The site on this Sphingomonas protein, a DNA-binding response regulator of the OmpR family, poses a problem of mixed chemistry. Aromatic rings and a proline lie among charged side chains and loops with polar backbone groups. A binder has to cover the nonpolar surface without leaving the polar groups cut off from both water and a partner.

The target sequence is: MAHIIVADDDDIWGELVCDALRAAGHTAGALTDSRDALRAIKARRPDLVVLDCSMPELSGVLLLQELRKSPQLFDLPVLMLTGRRNDQDVQLAYFAGCNDYLKKPCDPEEVVYRVQRLLEKFPPAVAPIRRVAPGSFGRRAPGR

The starting design, a helical minibinder of 80 residues, is: PPLGTDEPMTPEDMEEGMRIFQEHNERMTALKGDPNFEAEAARVMAELAEALSRFNAEFVRRAMESMEVLMNAVREARAQ

The two are predicted to dock like this:
Amino acid sequence: MAHIIVADDDDIWGELVCDALRAAGHTAGALTDSRDALRAIKARRPDLVVLDCSMPELSGVLLLQELRKSPQLFDLPVLMLTGRRNDQDVQLAYFAGCNDYLKKPCDPEEVVYRVQRLLEKFPPAVAPIRRVAPGSFGRRAPGR
Amino acid sequence: PPLGTDEPMTPEDMEEGMRIFQEHNERMTALKGDPNFEAEAARVMAELAEALSRFNAEFVRRAMESMEVLMNAVREARAQ
Repeated sequence: MAHIIVADDDDIWGELVCDALRAAGHTAGALTDSRDALRAIKARRPDLVVLDCSMPELSGVLLLQELRKSPQLFDLPVLMLTGRRNDQDVQLAYFAGCNDYLKKPCDPEEVVYRVQRLLEKFPPAVAPIRRVAPGSFGRRAPGR
Repeated sequence: PPLGTDEPMTPEDMEEGMRIFQEHNERMTALKGDPNFEAEAARVMAELAEALSRFNAEFVRRAMESMEVLMNAVREARAQ
């Protein structure tokens, strides 16, 4: 079971993908705004991101570039969904650092298959568990 | 002289170049725990440049820039 974020400005398609991922035993949530998706990823690292690059106000390519330059997220697996038969979109996805791509239109079942292949290659990372040990004072971030 | 040619990428070159880039991307990512990070990262950069040298110069430049960004992120992660 993995925690997956789907970023796609097509809310109907995004929910279909999330439904298919949930049927496969994963948790999944869809976001239609790339900036919201980046914020959610930073707030709680998922195990994988499905990221659409078609018709974005803020490019999914830019989102992926932000992930790859982050010391906390550079290794986050990303499946890119690209527009129709546009080879330039595939190039941009690879240069941004995607782990795999899939051309739209595609079946949600094929998305699930590619997601599961990626999770085999890049198993879910064990998130650090915040220790709640008595006497261990977390470095309190100093207030200013 | 700069790396790469001024010839357009063929579809076959595009596929191979992207595969080469992805392989080196994975190698760079794996260096996070390597005690010889700086030497090994420089080797990944040099090997990528050589492997892509026959491809279009713009493709090579963008690939090298993307790899440098990744290298810096890994370096920063190591420093905590």

All structures and binding outcomes here are computed, and none comes from an experiment. The binder meets the target with helices 1 and 3. Each candidate makes one change to the baseline, the best design so far.

The first candidate carries M18L, in helix 1, where the methionine lies against target V90 and Y94. Computed binding goes up, and L18 enters the baseline. The leucine touches target Q91, Y94 and F95, and binder F59 gains contact with Q91, although binder Q22 loses its hydrogen bond to the backbone of target C98. The branched side chain probably fits this partly aromatic patch more snugly.

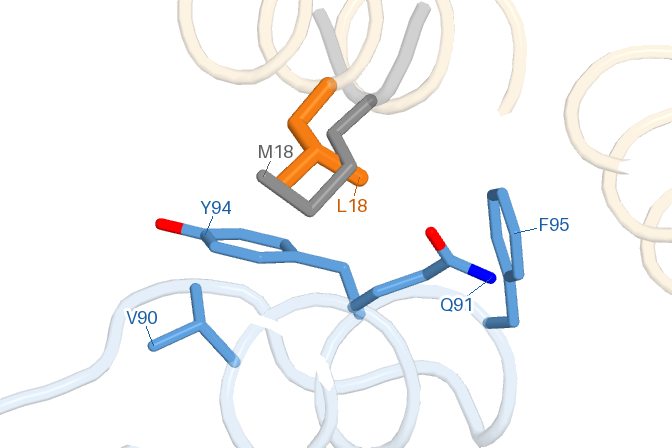
M18L beside target V90, Q91, Y94 and F95, with the old side chain in gray, the new one in orange and target residues in blue. Dashes in these pictures mark polar contacts in a single prediction; the text goes by what most predictions agree on, which may be fewer bonds.

N25Q lengthens a helix 1 amide that has no steady contact with the target. The change is predicted to stabilize the complex and is carried forward with L18. Q25 rests on target G97 and forms a hydrogen bond to its backbone. The extra methylene appears to bring the amide within reach of the loop, where glycine leaves the main chain accessible.

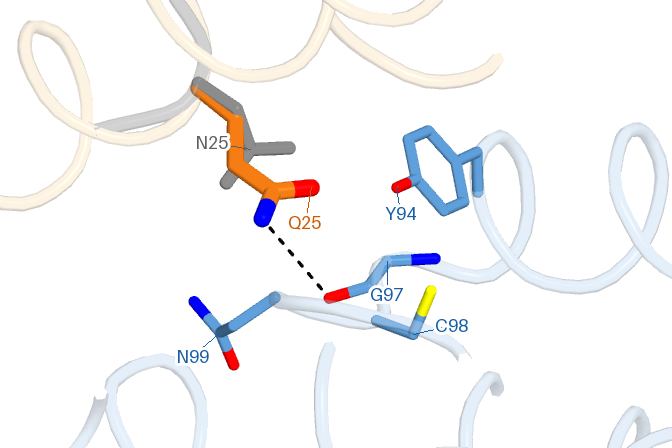
N25Q with target Y94, G97, C98 and N99.

Q22N shortens an amide one turn away, where the glutamine touches target Y94 and N99 and hydrogen-bonds to the N99 backbone. Predicted affinity is lower, so the baseline keeps Q22. The asparagine retains only Y94, and binder Q25 loses its bond to target G97. The length of glutamine seems necessary to span the gap to this loop.

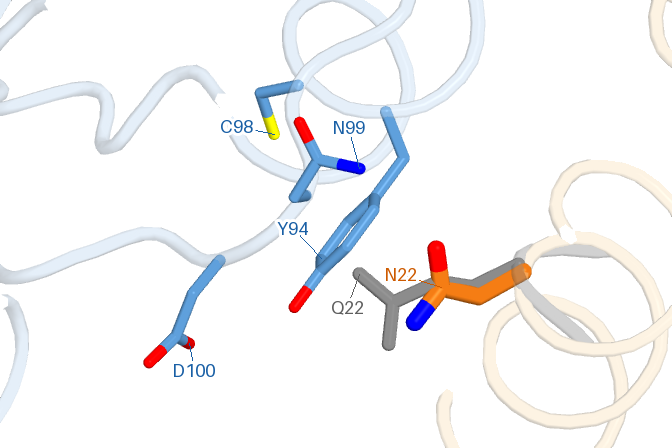
Q22N with target Y94, C98, N99 and D100.

In helix 3, S66V replaces a serine that touches target F95 and hydrogen-bonds to its backbone. Computed binding goes down. Valine still meets F95 but has no hydroxyl, and its added nonpolar surface apparently does not repay the lost bond.

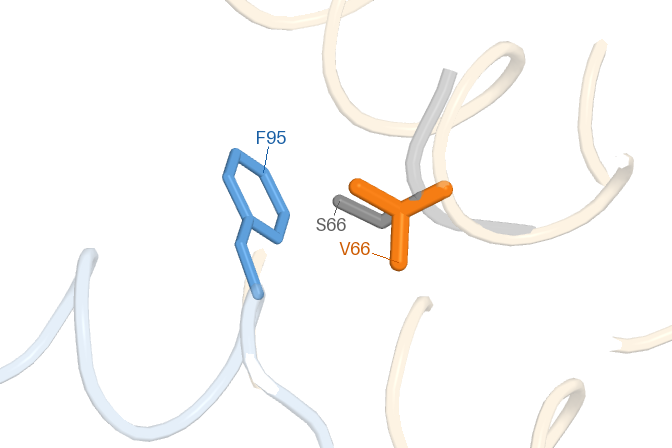
S66V next to target F95.

E76D shortens a helix 3 glutamate that lies against target P71, leaving its charge intact. The change is predicted to be harmful. Aspartate also touches P71, but binder Q80 no longer does, which suggests that the longer side chain helps seat the end of the binder on the proline.

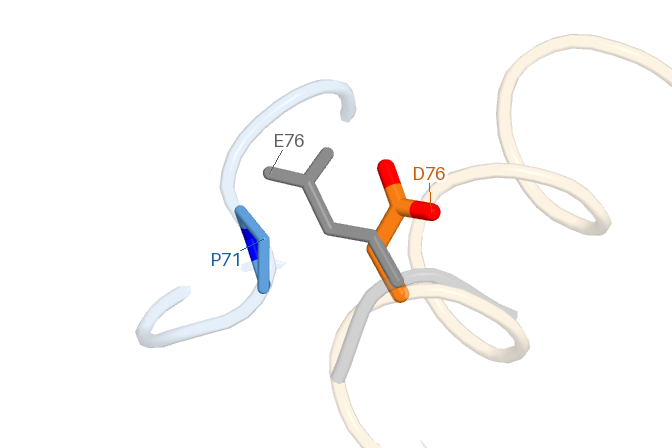
E76D next to target P71.

A63V enlarges a helix 3 alanine in contact with target F95. This candidate has lower predicted affinity than the baseline. Valine keeps that contact, but binder L18 parts from target Q91 and F95, and binder F59 from Q91. The added methyl groups may hold the neighboring side chains away from the target.

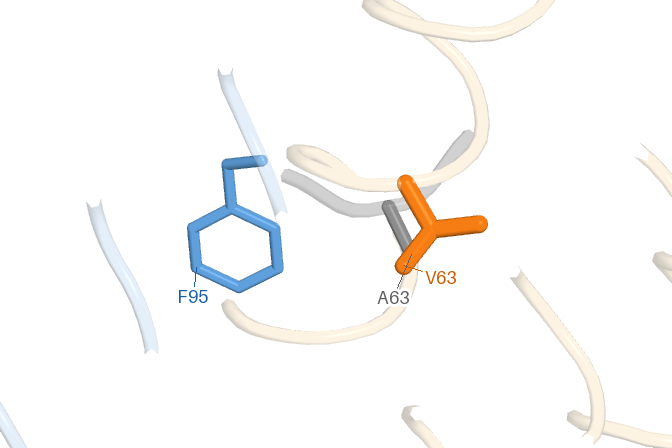
A63V beside target F95.

Near the end of helix 3, A77I replaces an alanine that sits against target P71 and F74. Computed binding goes down sharply. Isoleucine touches the same residues, yet binder V69 and A73 lose target K69, and binder L70 loses target F74. A bulky group at such a close approach probably levers the helix off the surface.

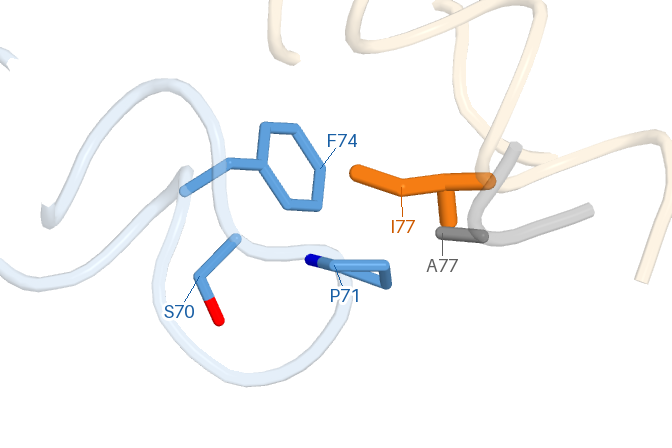
A77I with target S70, P71 and F74.

Q80V alters the binder's C-terminal residue, which touches target P71 and hydrogen-bonds to target Q72. It is predicted to destabilize the complex greatly. Valine finds no lasting contact, and the distant binder M14 loses target Q91. A short nonpolar group cannot replace the amide bond, which likely tethers this end.

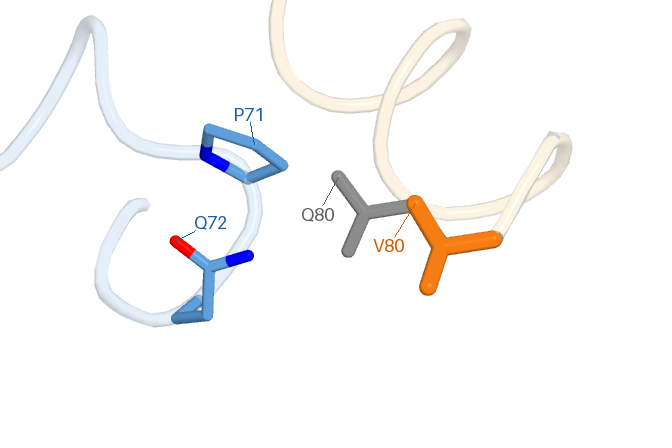
Q80V with target P71 and Q72.

Q80D puts a short acidic side chain in place of the same glutamine, the partner of target P71 and Q72. Predicted affinity is lower. Aspartate only grazes those residues, so polarity alone seems insufficient without the reach or the hydrogen-bond donor of glutamine.

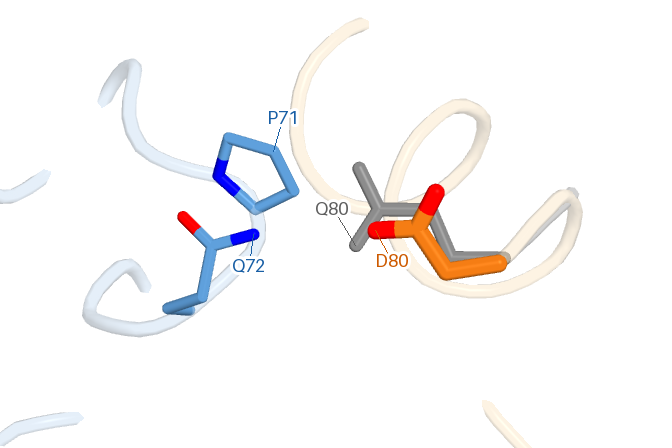
Q80D with target P71 and Q72.

A73G removes a helix 3 methyl group that nestles against target K69 and F74. The change is predicted to be very harmful. Glycine makes only glancing contact with target R68, P71 and F74, while binder F21, V69 and L70 lose target Y94, K69 and F74, respectively. Both the vacated space and the low helix propensity of glycine could loosen the interface.

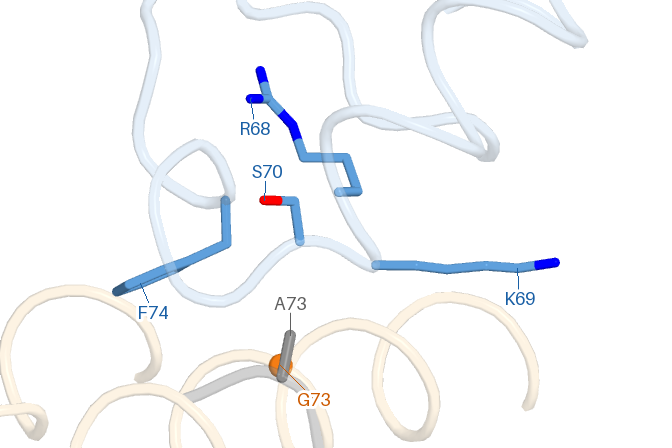
A73G with target R68, K69, S70 and F74.

L70W introduces a large indole into helix 3, where leucine presses on target F74. Predicted affinity is much lower. Tryptophan reaches target R68 as well as F74, but binder F21 separates from target Y94, and binder Q25 loses all contact with target G97. The ring may make room for itself by displacing helix 1.

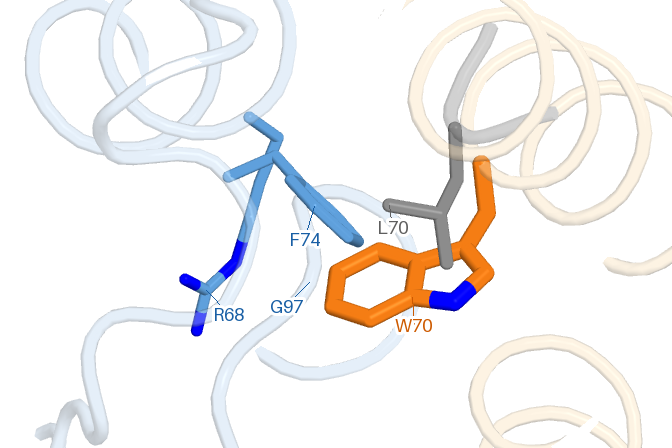
L70W with target R68, F74 and G97.

On helix 1, T29F replaces a threonine that also touches target F74. Computed binding goes down steeply. Phenylalanine contacts target R68 and F74, and binder E26 adds packing against target K121, but the bond from binder Q25 to target G97 disappears. The ring plausibly shifts the helix enough to spoil that bond.

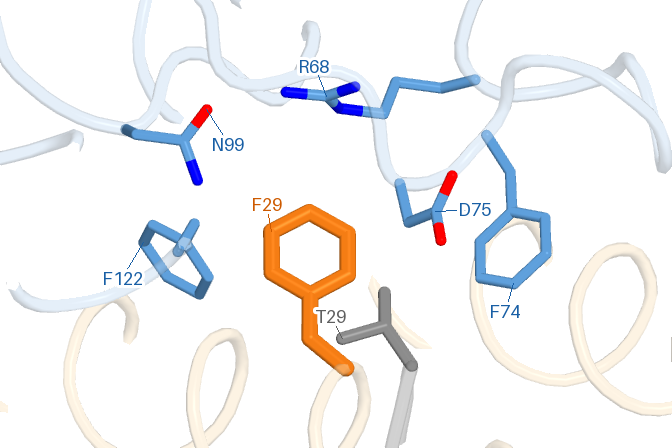
T29F with target R68, F74, D75, N99 and F122.

L70K exchanges the leucine on target F74 for a positively charged residue. This is predicted to destabilize the complex severely. The lysine leaves F74 and lies near target R68, while binder Q25 loses its hydrogen bond and binder F59 and V69 lose target Q91 and K69, respectively. Repulsion between like charges probably compounds the loss of nonpolar contact.

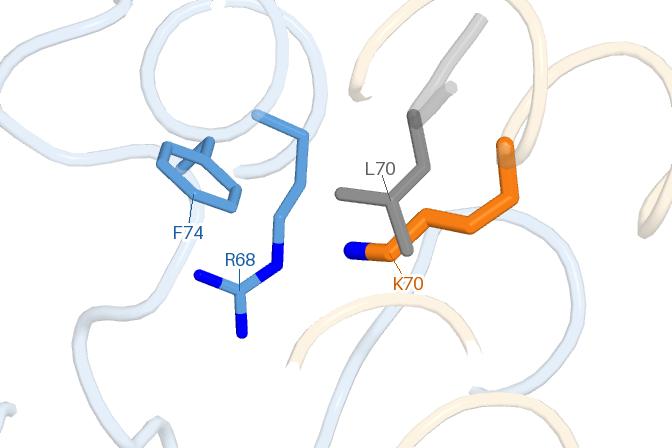
L70K with target R68 and F74.

K32I replaces a helix 1 lysine that lies against target F74. The candidate's predicted affinity is far lower. Isoleucine still touches F74, but binder F21 loses target Y94 and binder Q25 loses its bond to target G97. A flexible lysine may accommodate the ring in a way that a rigid, β-branched residue cannot.

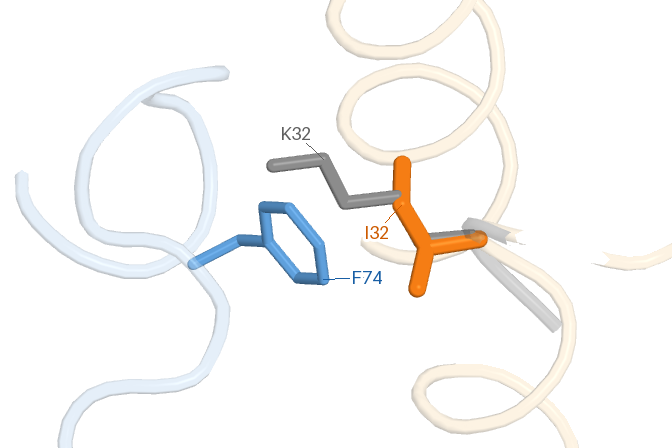
K32I beside target F74.

L70F places a phenyl ring where the binder's leucine meets target F74. Computed binding goes down by a large margin. The ring touches target R68 and F74, and binder T29 gains target D75, but binder V69 loses target K69. Taken with tryptophan and lysine, this suggests a space suited to a medium-sized aliphatic group.

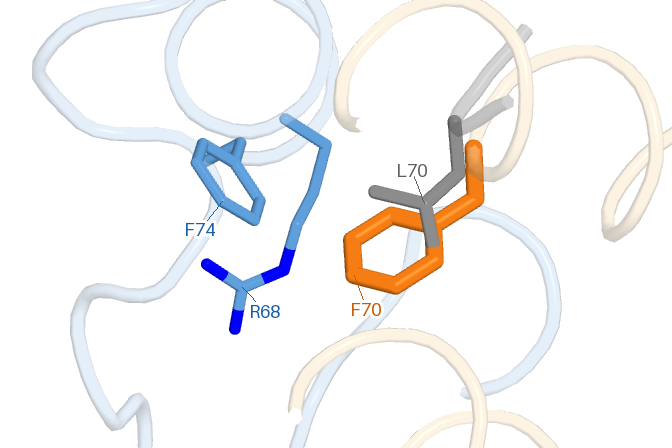
L70F with target R68 and F74.

R62F changes a helix 3 arginine that rests on target F95. It is predicted to be harmful. Phenylalanine also rests on F95 and no other contact changes, so the contacts do not explain the result.

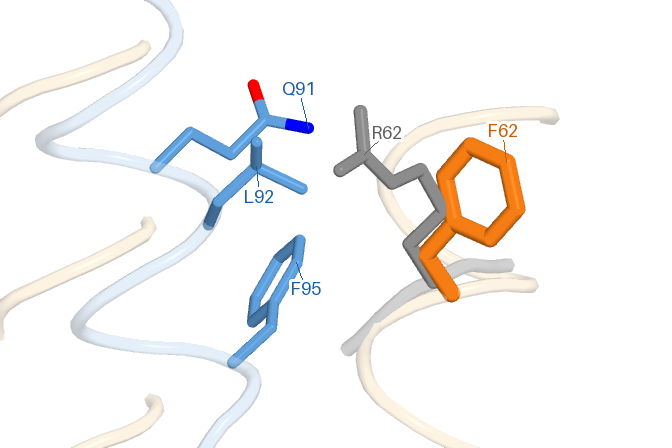
R62F with target Q91, L92 and F95.

T29W substitutes tryptophan for the helix 1 threonine next to target F74. Predicted affinity is lower than for the baseline. The indole spreads over target R68, F74, D75, N99 and F122, with a hydrogen bond to the F74 backbone, while binder F21 loses target Y94. These gains may explain why it fares less poorly than phenylalanine, but bulk here still seems to disturb the rest of helix 1.

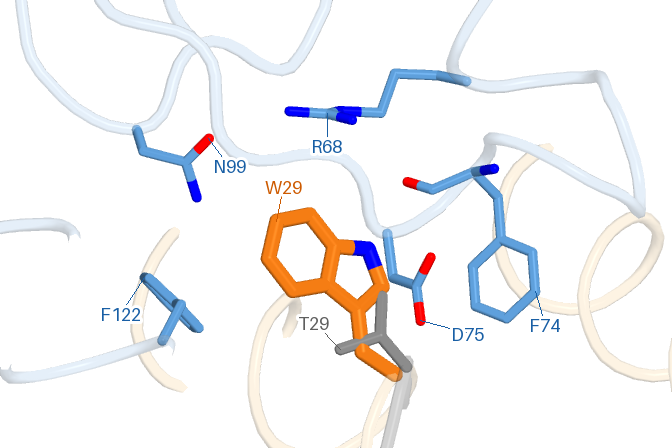
T29W with target R68, F74, D75, N99 and F122.

E26I removes a helix 1 glutamate that forms a salt bridge with target K121 and touches target F122. The change is predicted to destabilize the complex strongly. Isoleucine keeps only F122, and binder F21 and Q25 lose their packing on target Y94 and G97, respectively. The charge pair likely both attracts the target and holds the helix in position.

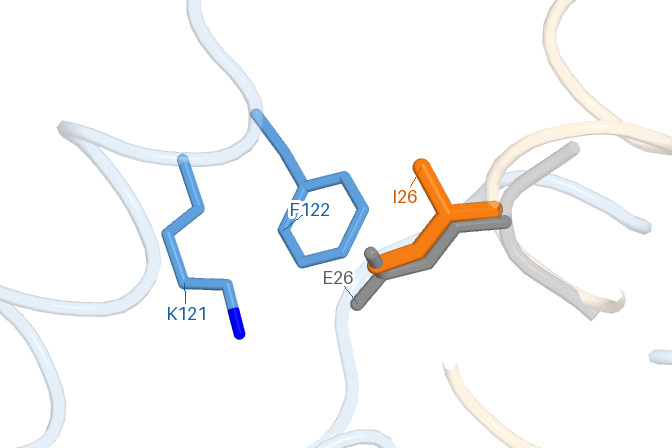
E26I with target K121 and F122.

The best design overall carries M18L and N25Q, and its predicted affinity is much higher than that of the starting design. Its interface is modelled with confidence.

Its sequence is: PPLGTDEPMTPEDMEEGLRIFQEHQERMTALKGDPNFEAEAARVMAELAEALSRFNAEFVRRAMESMEVLMNAVREARAQ

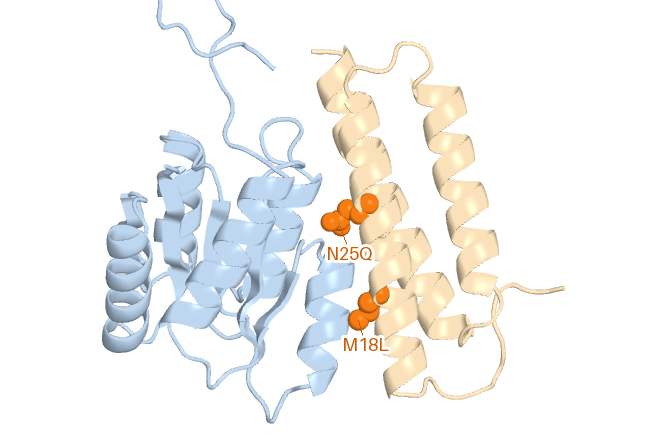
The whole final complex, with the target in pale blue, the binder in pale orange and the side chains changed by M18L and N25Q as orange spheres.

The predictions favor a binder that covers two nonpolar patches with closely fitted side chains. Around target Y94 and F95, binder M14, F21 and F59 contribute packing, and the preferred residues are leucine at binder position 18, arginine at 62 and a small alanine at 63. Around target P71 and F74, they are leucine at binder position 70, alanine at 73 and 77, threonine at 29, lysine at 32 and glutamate at 76.

They also favor polar groups sized to reach their partners. Glutamines at binder positions 22 and 25 bond to the backbone of target N99 and G97, serine at 66 to the backbone of target F95, and glutamine at 80 to target Q72, while glutamate at 26 pairs with target K121. The predictions argue against shortening these side chains or making them nonpolar, against aromatic rings at binder positions 29, 62 and 70, and against β-branched residues at 32, 63 and 77. Glycine at 73 and a lysine at 70, close to target R68, are also disfavored. Added contact at one position is not enough to raise computed binding, and it often comes at the cost of contacts elsewhere along the helices.